Q: The target is a rubrerythrin diiron-binding domain-containing protein, and the binder is an antibody Fv.

Target: MVIIKKLSKMIGEELNDAEKYIECALKYKDEHPALAKLFAALSSEEMEHHNRLHAAVVQIINEYRQTQGEPPEAMQAVYDYVHEQQIEKATEIKLMQATFREP

Starting design: VH: EVQLVQSGAEVKKPGESLKISCKGSGYTSRRDRGGWVRQMPGKGLEWMGDIYIHFSATTYSEKFKVQVTISADKSISTAYLQWSSLKASDTAMYYCARNATRGRPYRARGYAYWGQGTLVTVSS VL: DIVMTQTPLSLSVTPGQPASISCRSSQSLVDFYGITLLHWYLQKPGQSPQLLIYKGSKRASGVPDRFSGSGSGTDFTLKISRVEAEDVGVYYCSQALTLHKTFGQGTKVEIK

Structure prediction before any mutation:
Amino acid sequence: MVIIKKLSKMIGEELNDAEKYIECALKYKDEHPALAKLFAALSSEEMEHHNRLHAAVVQIINEYRQTQGEPPEAMQAVYDYVHEQQIEKATEIKLMQATFREP
Amino acid sequence: EVQLVQSGAEVKKPGESLKISCKGSGYTSRRDRGGWVRQMPGKGLEWMGDIYIHFSATTYSEKFKVQVTISADKSISTAYLQWSSLKASDTAMYYCARNATRGRPYRARGYAYWGQGTLVTVSS
Amino acid sequence: DIVMTQTPLSLSVTPGQPASISCRSSQSLVDFYGITLLHWYLQKPGQSPQLLIYKGSKRASGVPDRFSGSGSGTDFTLKISRVEAEDVGVYYCSQALTLHKTFGQGTKVEIK
Repeated sequence: MVIIKKLSKMIGEELNDAEKYIECALKYKDEHPALAKLFAALSSEEMEHHNRLHAAVVQIINEYRQTQGEPPEAMQAVYDYVHEQQIEKATEIKLMQATFREP
Repeated sequence: EVQLVQSGAEVKKPGESLKISCKGSGYTSRRDRGGWVRQMPGKGLEWMGDIYIHFSATTYSEKFKVQVTISADKSISTAYLQWSSLKASDTAMYYCARNATRGRPYRARGYAYWGQGTLVTVSS
Repeated sequence: DIVMTQTPLSLSVTPGQPASISCRSSQSLVDFYGITLLHWYLQKPGQSPQLLIYKGSKRASGVPDRFSGSGSGTDFTLKISRVEAEDVGVYYCSQALTLHKTFGQGTKVEIK
């Protein structure tokens, strides 16, 4: 599943960018509100990239299972661990974005 | 491993101001959120709000939004809860709490660490 | 705000017997990724609250395996398979799905 490894790396890069932008938005919310709003928008755009790549990974895995069966147990465990880490990071980014929107 | 130490008990009169503190020690993260929870005598837990300590970005319960100010000093890993004018109805135990962000990320959404509580008594 | 409703509000249990506490939320606590954002806390007499169960079913560090959490969507259950004297206190469910966290009313567990 070489493509899943590549997509997982791309997902990680989108999450890193989304995180950097929302951290800047939170940092500058009071001092530079217009710029902070731009950073929050950029973070949301990167998160949309993440969402689309995530959906693609889910689809590829589902198609693999229908045609080839379950991946080897050890490989599945490593994938699940990496995937859990990325979901946690994405969720934290979404919470930071929601915090930014609070008055 | 994280320990939260709150400032000591306070006895105040109505109309006085008060600022109580919650200092964290041990591992800290940019994602650390410091929450404040009120417990009135004989009552349950009420979430008041929290703050991303590193960013000083706050979220308030609607009930408490105009009654208190939550702030932080990231250089000493400390969150604060502040009243400009205390009322007798503010008499309660106040707990601080923090999420855990180290190791298992989904634990970070629960309050894994709690302070010992600060008893605030407001009486004539 | 998401309303959390606990039943019963008080429970007396003979030592060694099971106990069960129910928590209901006014909306689903499952996030975009299918993760349940429901937590359980225990406040023993004279102590601060402590995290007991997170994400609906996972035991926090140091929590005995006689405690278990289950449920999905809006209906959740905390079970103690054999209640011990040290388990007395008030149990709270809490949601962390939204920024505006909420607690249930609490369930006081006592020994008969």

How does this design sit on the target?

A: It lies across a largely helical surface rich in glutamate. With each chain numbered sequentially, heavy R30, heavy R31 and light K55 form salt bridges, while heavy Y52, heavy F55, heavy Y106 and light Y33 lay their rings against the helices. Every structure and binding verdict here comes from computation, not measurement. Each variant is compared with the template, the best design so far.

Q: How would you describe the impact of heavy R31K on binding?

A: Negligible, the prediction suggests. In CDR-H1, lysine keeps arginine's salt bridge to target E19 and its packing on E92, so either positive side chain seems to serve.

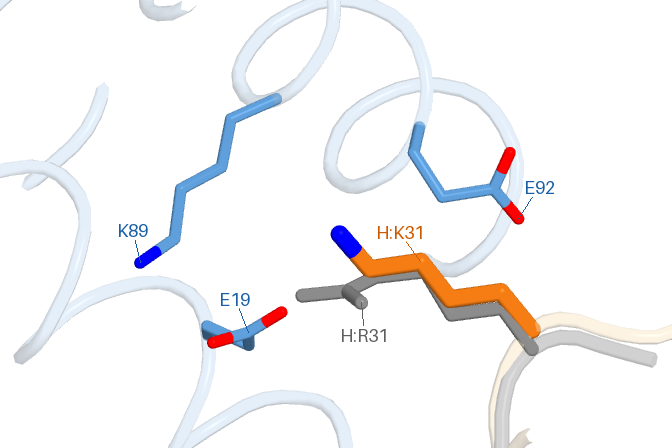
Heavy R31K, with the old side chain gray, the new one orange, and target E19, K89 and E92 blue. These views use one predicted model apiece and draw its polar contacts as dashes; the text goes by what most predictions agree on, which may be fewer bonds.

Q: Should heavy Y106H be considered a downgrade from the template?

A: No, it is predicted to be a lateral move. This CDR-H3 tyrosine rests on target E84, I87 and E88, whereas histidine finds no lasting contact. That packing apparently adds little.

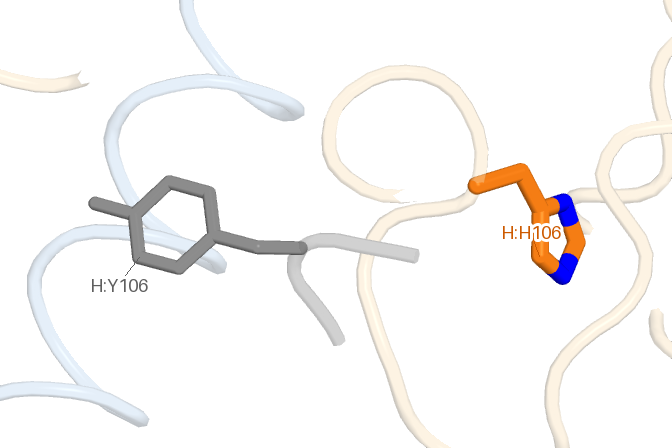
Heavy Y106H, with the old binder laid onto the new pose.

Q: What verdict would you give light Y33G?

A: Unfavourable; predicted binding falls sharply. This CDR-L1 tyrosine hydrogen-bonds to target H50 and lies against H54, I87 and A90. Glycine removes the side chain and may loosen the loop, and the binder can no longer be placed reliably.

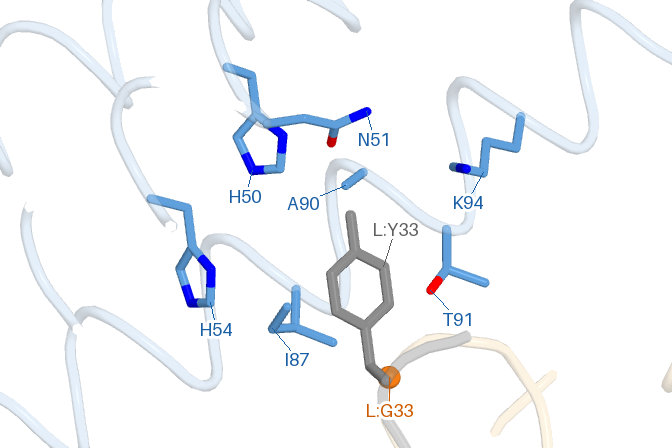
Light Y33G with target H50, H54, I87 and A90.

Q: In the model, does heavy F55R tighten or loosen the complex?

A: It loosens the modelled complex greatly. In CDR-H2, phenylalanine covers target E23 and L26; with arginine, the pose becomes uncertain. Although E23 offers an opposite charge, L26 probably needs a nonpolar partner.

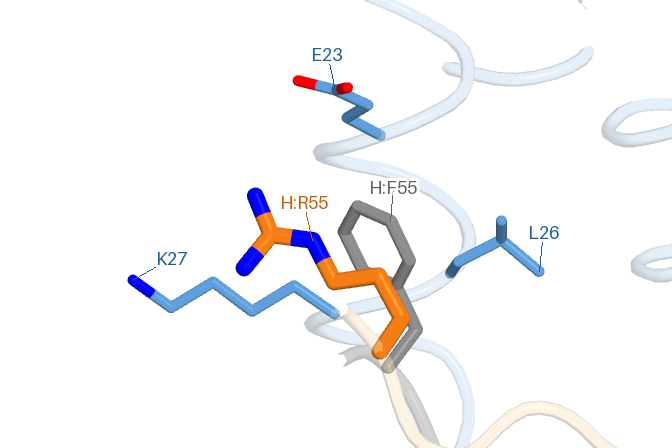
Heavy F55R with target E23, L26 and K27.

Q: My colleague thinks heavy Y106M binds more poorly than the template. Does it?

A: No, predicted binding is comparable. Methionine only grazes target E88, again suggesting that the tyrosine's broader contact is dispensable.

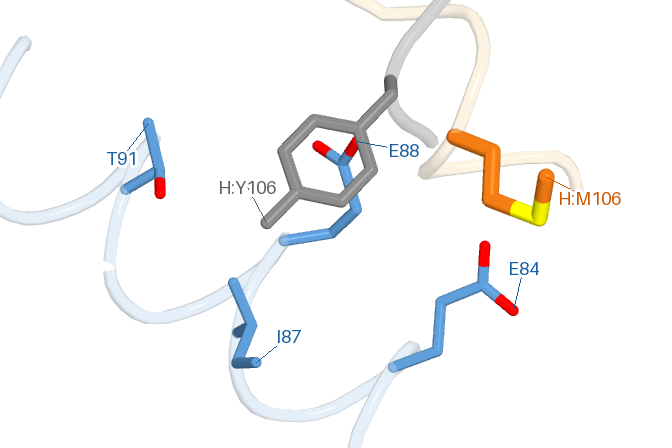
Heavy Y106M with target E84, I87, E88 and T91.

Q: True or false: heavy Y106F changes binding very little.

A: True, as modelled. Phenylalanine keeps the ring but has no consistent target partner, while heavy R33 gains a hydrogen bond to target T99. The starting design remains the template.

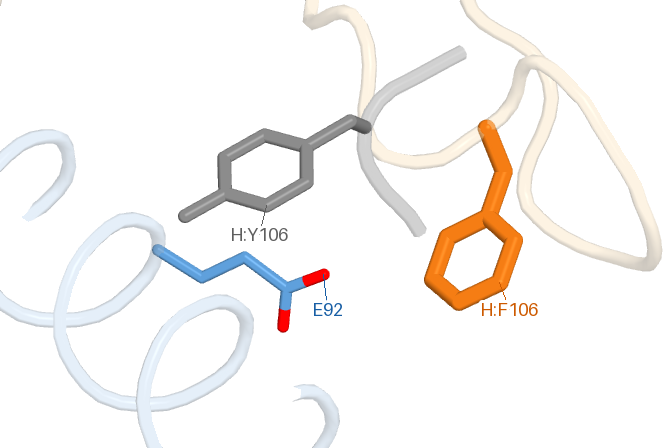
Heavy Y106F with target E92, the old binder laid onto the new pose.

Q: What impact does light Y33V have?

A: A strongly negative one, by prediction, leaving no dependable pose. Valine is hydrophobic, but its side chain cannot hydrogen-bond to target H50 and is probably too short to span H54, I87 and A90 as tyrosine does.

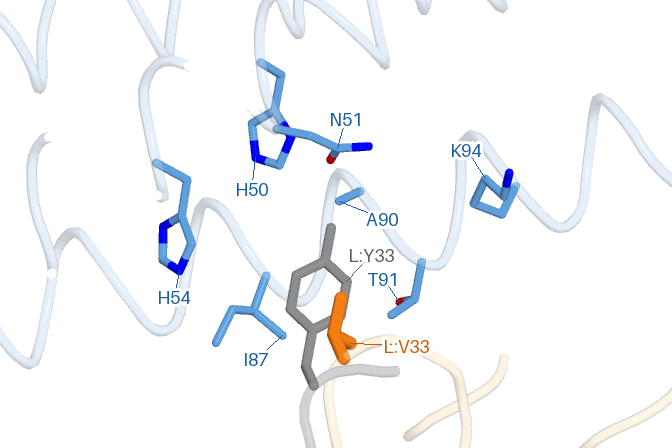
Light Y33V with target H50, H54, I87 and A90.

Q: Is heavy P105I a downgrade?

A: No, essentially a sideways step in the model. The CDR-H3 proline leans on target E88, and isoleucine does not keep that contact. Neither the packing nor proline's rigidity appears essential.

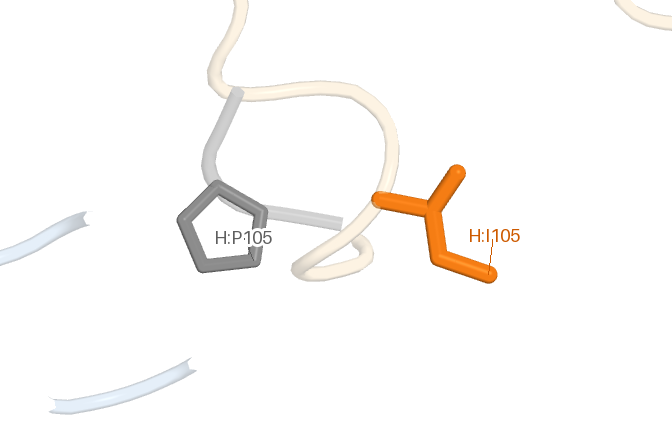
Heavy P105I, with the old binder laid onto the new pose.

Q: What is your verdict on heavy F55K?

A: Unfavourable; predicted binding drops steeply. The ring's packing on target E23 and L26 gives way to an unresolved pose. Lysine fares like arginine, which suggests that a flexible, charged chain cannot stand in for this flat, nonpolar face.

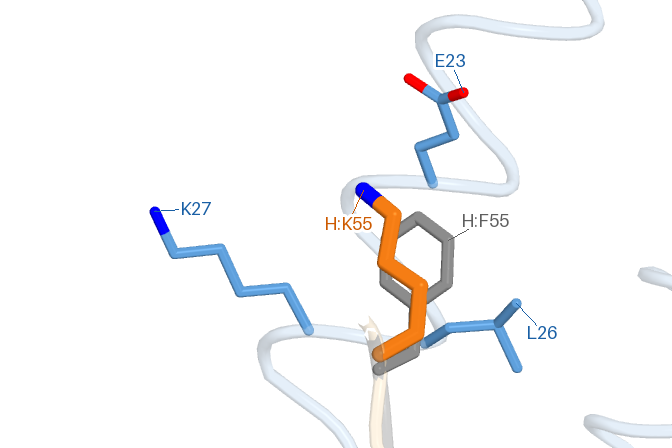
Heavy F55K with target E23, L26 and K27, the variant laid onto the earlier design's pose.

Q: Does heavy T58P tighten or loosen the complex?

A: Neither; the modelled complex holds about as well. This CDR-H2 threonine just brushes target T99 and E102, and proline brushes only T99. There seems to be little contact to lose.

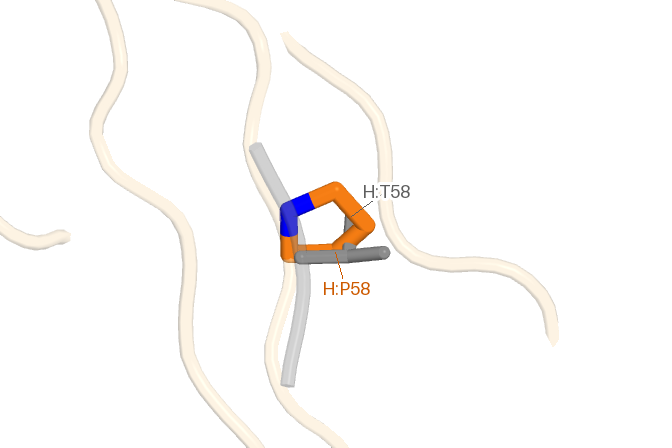
Heavy T58P in close-up.

Q: My colleague expects heavy Y52R to bind more poorly than the template. Do you agree?

A: Yes, predicted binding is far weaker. This CDR-H2 tyrosine hydrogen-bonds to target E92 and sits against M96 and T99, while the arginine variant has no reliable placement. Arginine could in principle pair with E92, but it probably fits the nonpolar M96 less well than a ring does.

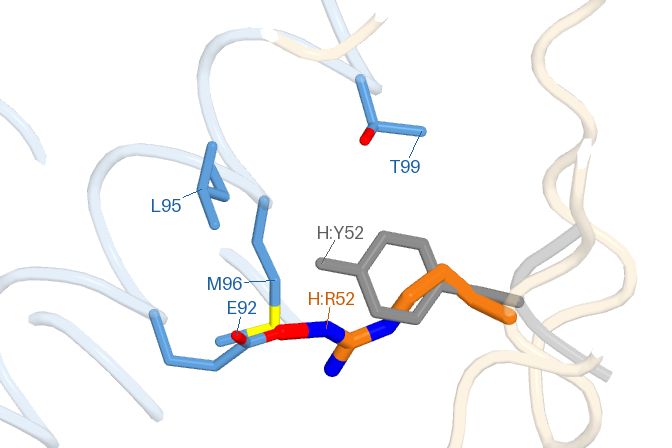
Heavy Y52R with target E92, L95, M96 and T99.

Q: True or false: light L97F changes binding very little.

A: False; predicted binding improves, and this variant becomes the template. Neither leucine nor phenylalanine at this CDR-L3 position stays in touch with the target, so direct contact does not explain the gain. Elsewhere, heavy R104 picks up packing on target Q85 and a salt bridge to E88, and heavy Y106 meets target K89. Meanwhile, heavy T59 leaves target E102, and light Y33 loses its hydrogen bond to target H50. The larger side chain may act indirectly, by shifting neighbouring loops.

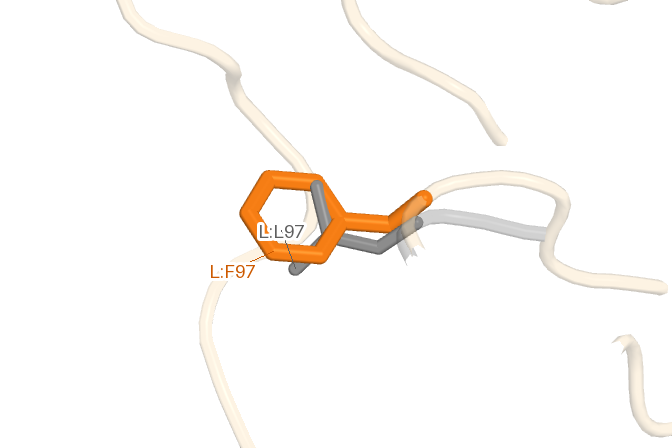
Light L97F in close-up.

Q: On that template, how would you describe the impact of light K55Y?

A: Negligible, according to the prediction. The CDR-L2 lysine forms salt bridges with target E84 and E88, whereas tyrosine hydrogen-bonds to E88 and lies against it. Heavy P105 gains contact with target Q85, but heavy R104 lets go of target Q85 and E88, and heavy Y106 also leaves E88. The gains and losses may roughly cancel, and the template keeps its lysine.

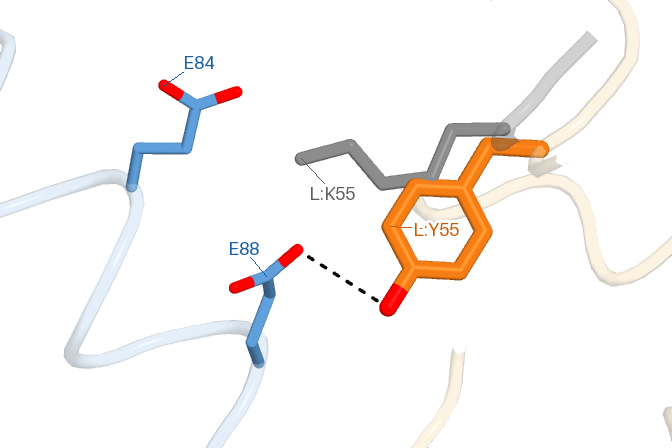
Light K55Y with target E84 and E88.

Q: Should light D31N be considered a downgrade?

A: No, a predicted upgrade, and it joins light L97F in the template. In CDR-L1, aspartate and asparagine both hydrogen-bond to target T91. Heavy R31 loses its packing on target E19, and heavy R104 its salt bridge to target E88, so the contacts alone do not account for the improvement. Plausibly, it helps to shed a negative charge near an acidic surface while keeping the size and the hydrogen bond.

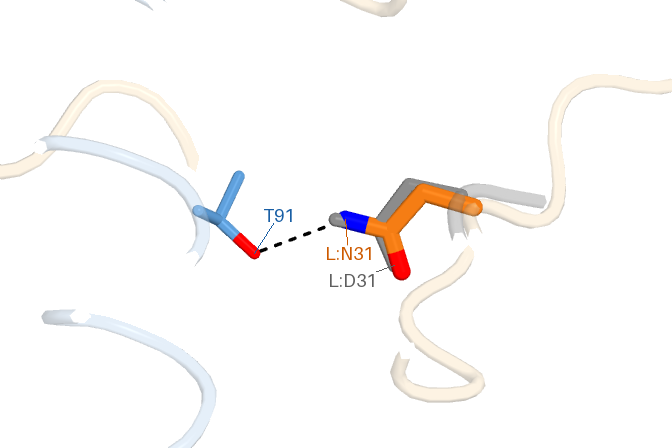
Light D31N with target T91.

Q: What verdict would you give light N31R?

A: Unfavourable; computed binding goes down a long way. The hydrogen bond to target T91 disappears, and arginine only skims T91 and L95. Light F32 moves against target A90 and T91 as light Y33 loses A90, and heavy R31 regains its packing on target E19. A positive charge is evidently not enough here. The position seems to need a short hydrogen-bonding side chain that leaves its neighbours undisturbed.

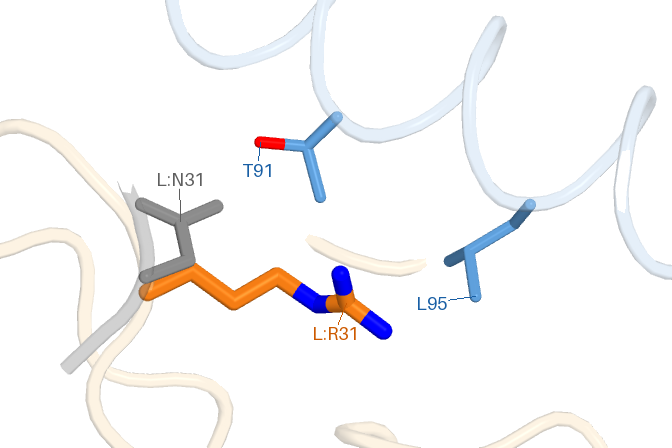
Light N31R with target T91 and L95.

Q: In the model, does heavy R30K tighten or loosen the complex?

A: Neither; modelled binding is essentially unchanged. Lysine preserves the salt bridge from CDR-H1 to target E23, so the two basic residues look interchangeable, as they do at heavy position 31.

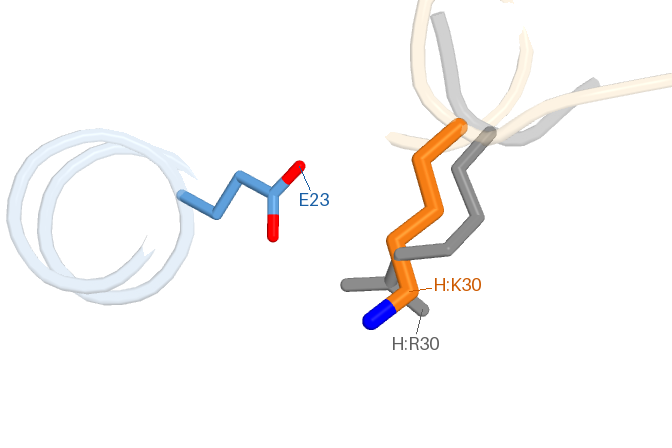
Heavy R30K with target E23.

Q: Is it true, as my colleague thinks, that heavy R33K binds more poorly?

A: No, it is expected to bind comparably. This CDR-H1 arginine hardly reaches target L95, whereas lysine settles against E92 and forms a salt bridge with it. Heavy Y52 also gains packing on target E92, while heavy Y106 slips off target E88. The added salt bridge brings no clear benefit, perhaps because both charges must give up water to pair, and the replacement is not carried forward.

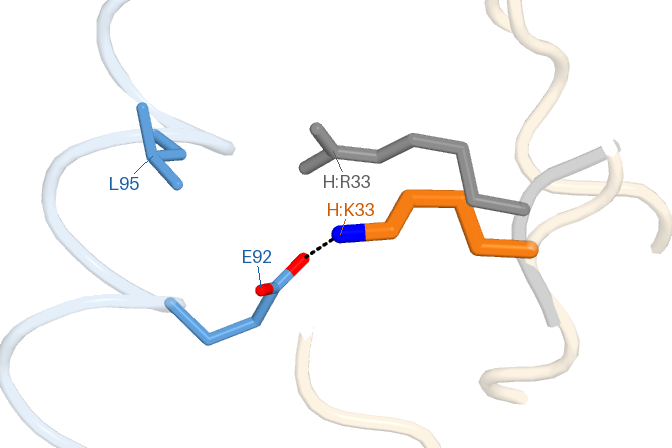
Heavy R33K with target E92 and L95.

Q: Which design is best overall?

A: The one carrying light L97F and light D31N. It is predicted to bind far better than the starting design, though confidence in its modelled interface is only moderate.

Final design: VH: EVQLVQSGAEVKKPGESLKISCKGSGYTSRRDRGGWVRQMPGKGLEWMGDIYIHFSATTYSEKFKVQVTISADKSISTAYLQWSSLKASDTAMYYCARNATRGRPYRARGYAYWGQGTLVTVSS VL: DIVMTQTPLSLSVTPGQPASISCRSSQSLVNFYGITLLHWYLQKPGQSPQLLIYKGSKRASGVPDRFSGSGSGTDFTLKISRVEAEDVGVYYCSQAFTLHKTFGQGTKVEIK

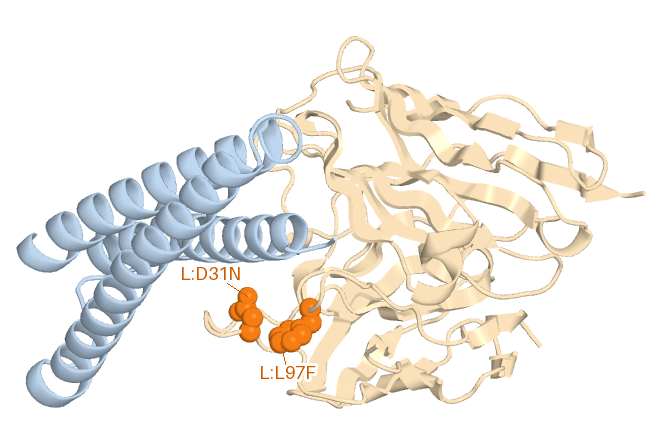
The whole final complex, with the target pale blue, the binder pale orange, and light N31 and F97 as orange spheres.

Q: What does this target want from a binder?

A: The predictions favour three aromatic anchors: light Y33 against target H50, H54, I87 and A90; heavy F55 over target E23, L26 and K27; and heavy Y52 on target M96 and T99, with a hydrogen bond to E92. They also favour a short, neutral hydrogen-bonding side chain at light 31, facing target T91, and phenylalanine over leucine at light 97, which seems to help indirectly.

Arginine or lysine suits heavy 30 and 31, opposite target E23 and E19. Heavy 33, 58, 105 and 106 and light 55 tolerate the replacements tried, without clear gain. The predictions argue against shrinking light Y33, trading the heavy-chain anchors for long positive side chains, or putting arginine at light 31, however inviting the target's glutamates look.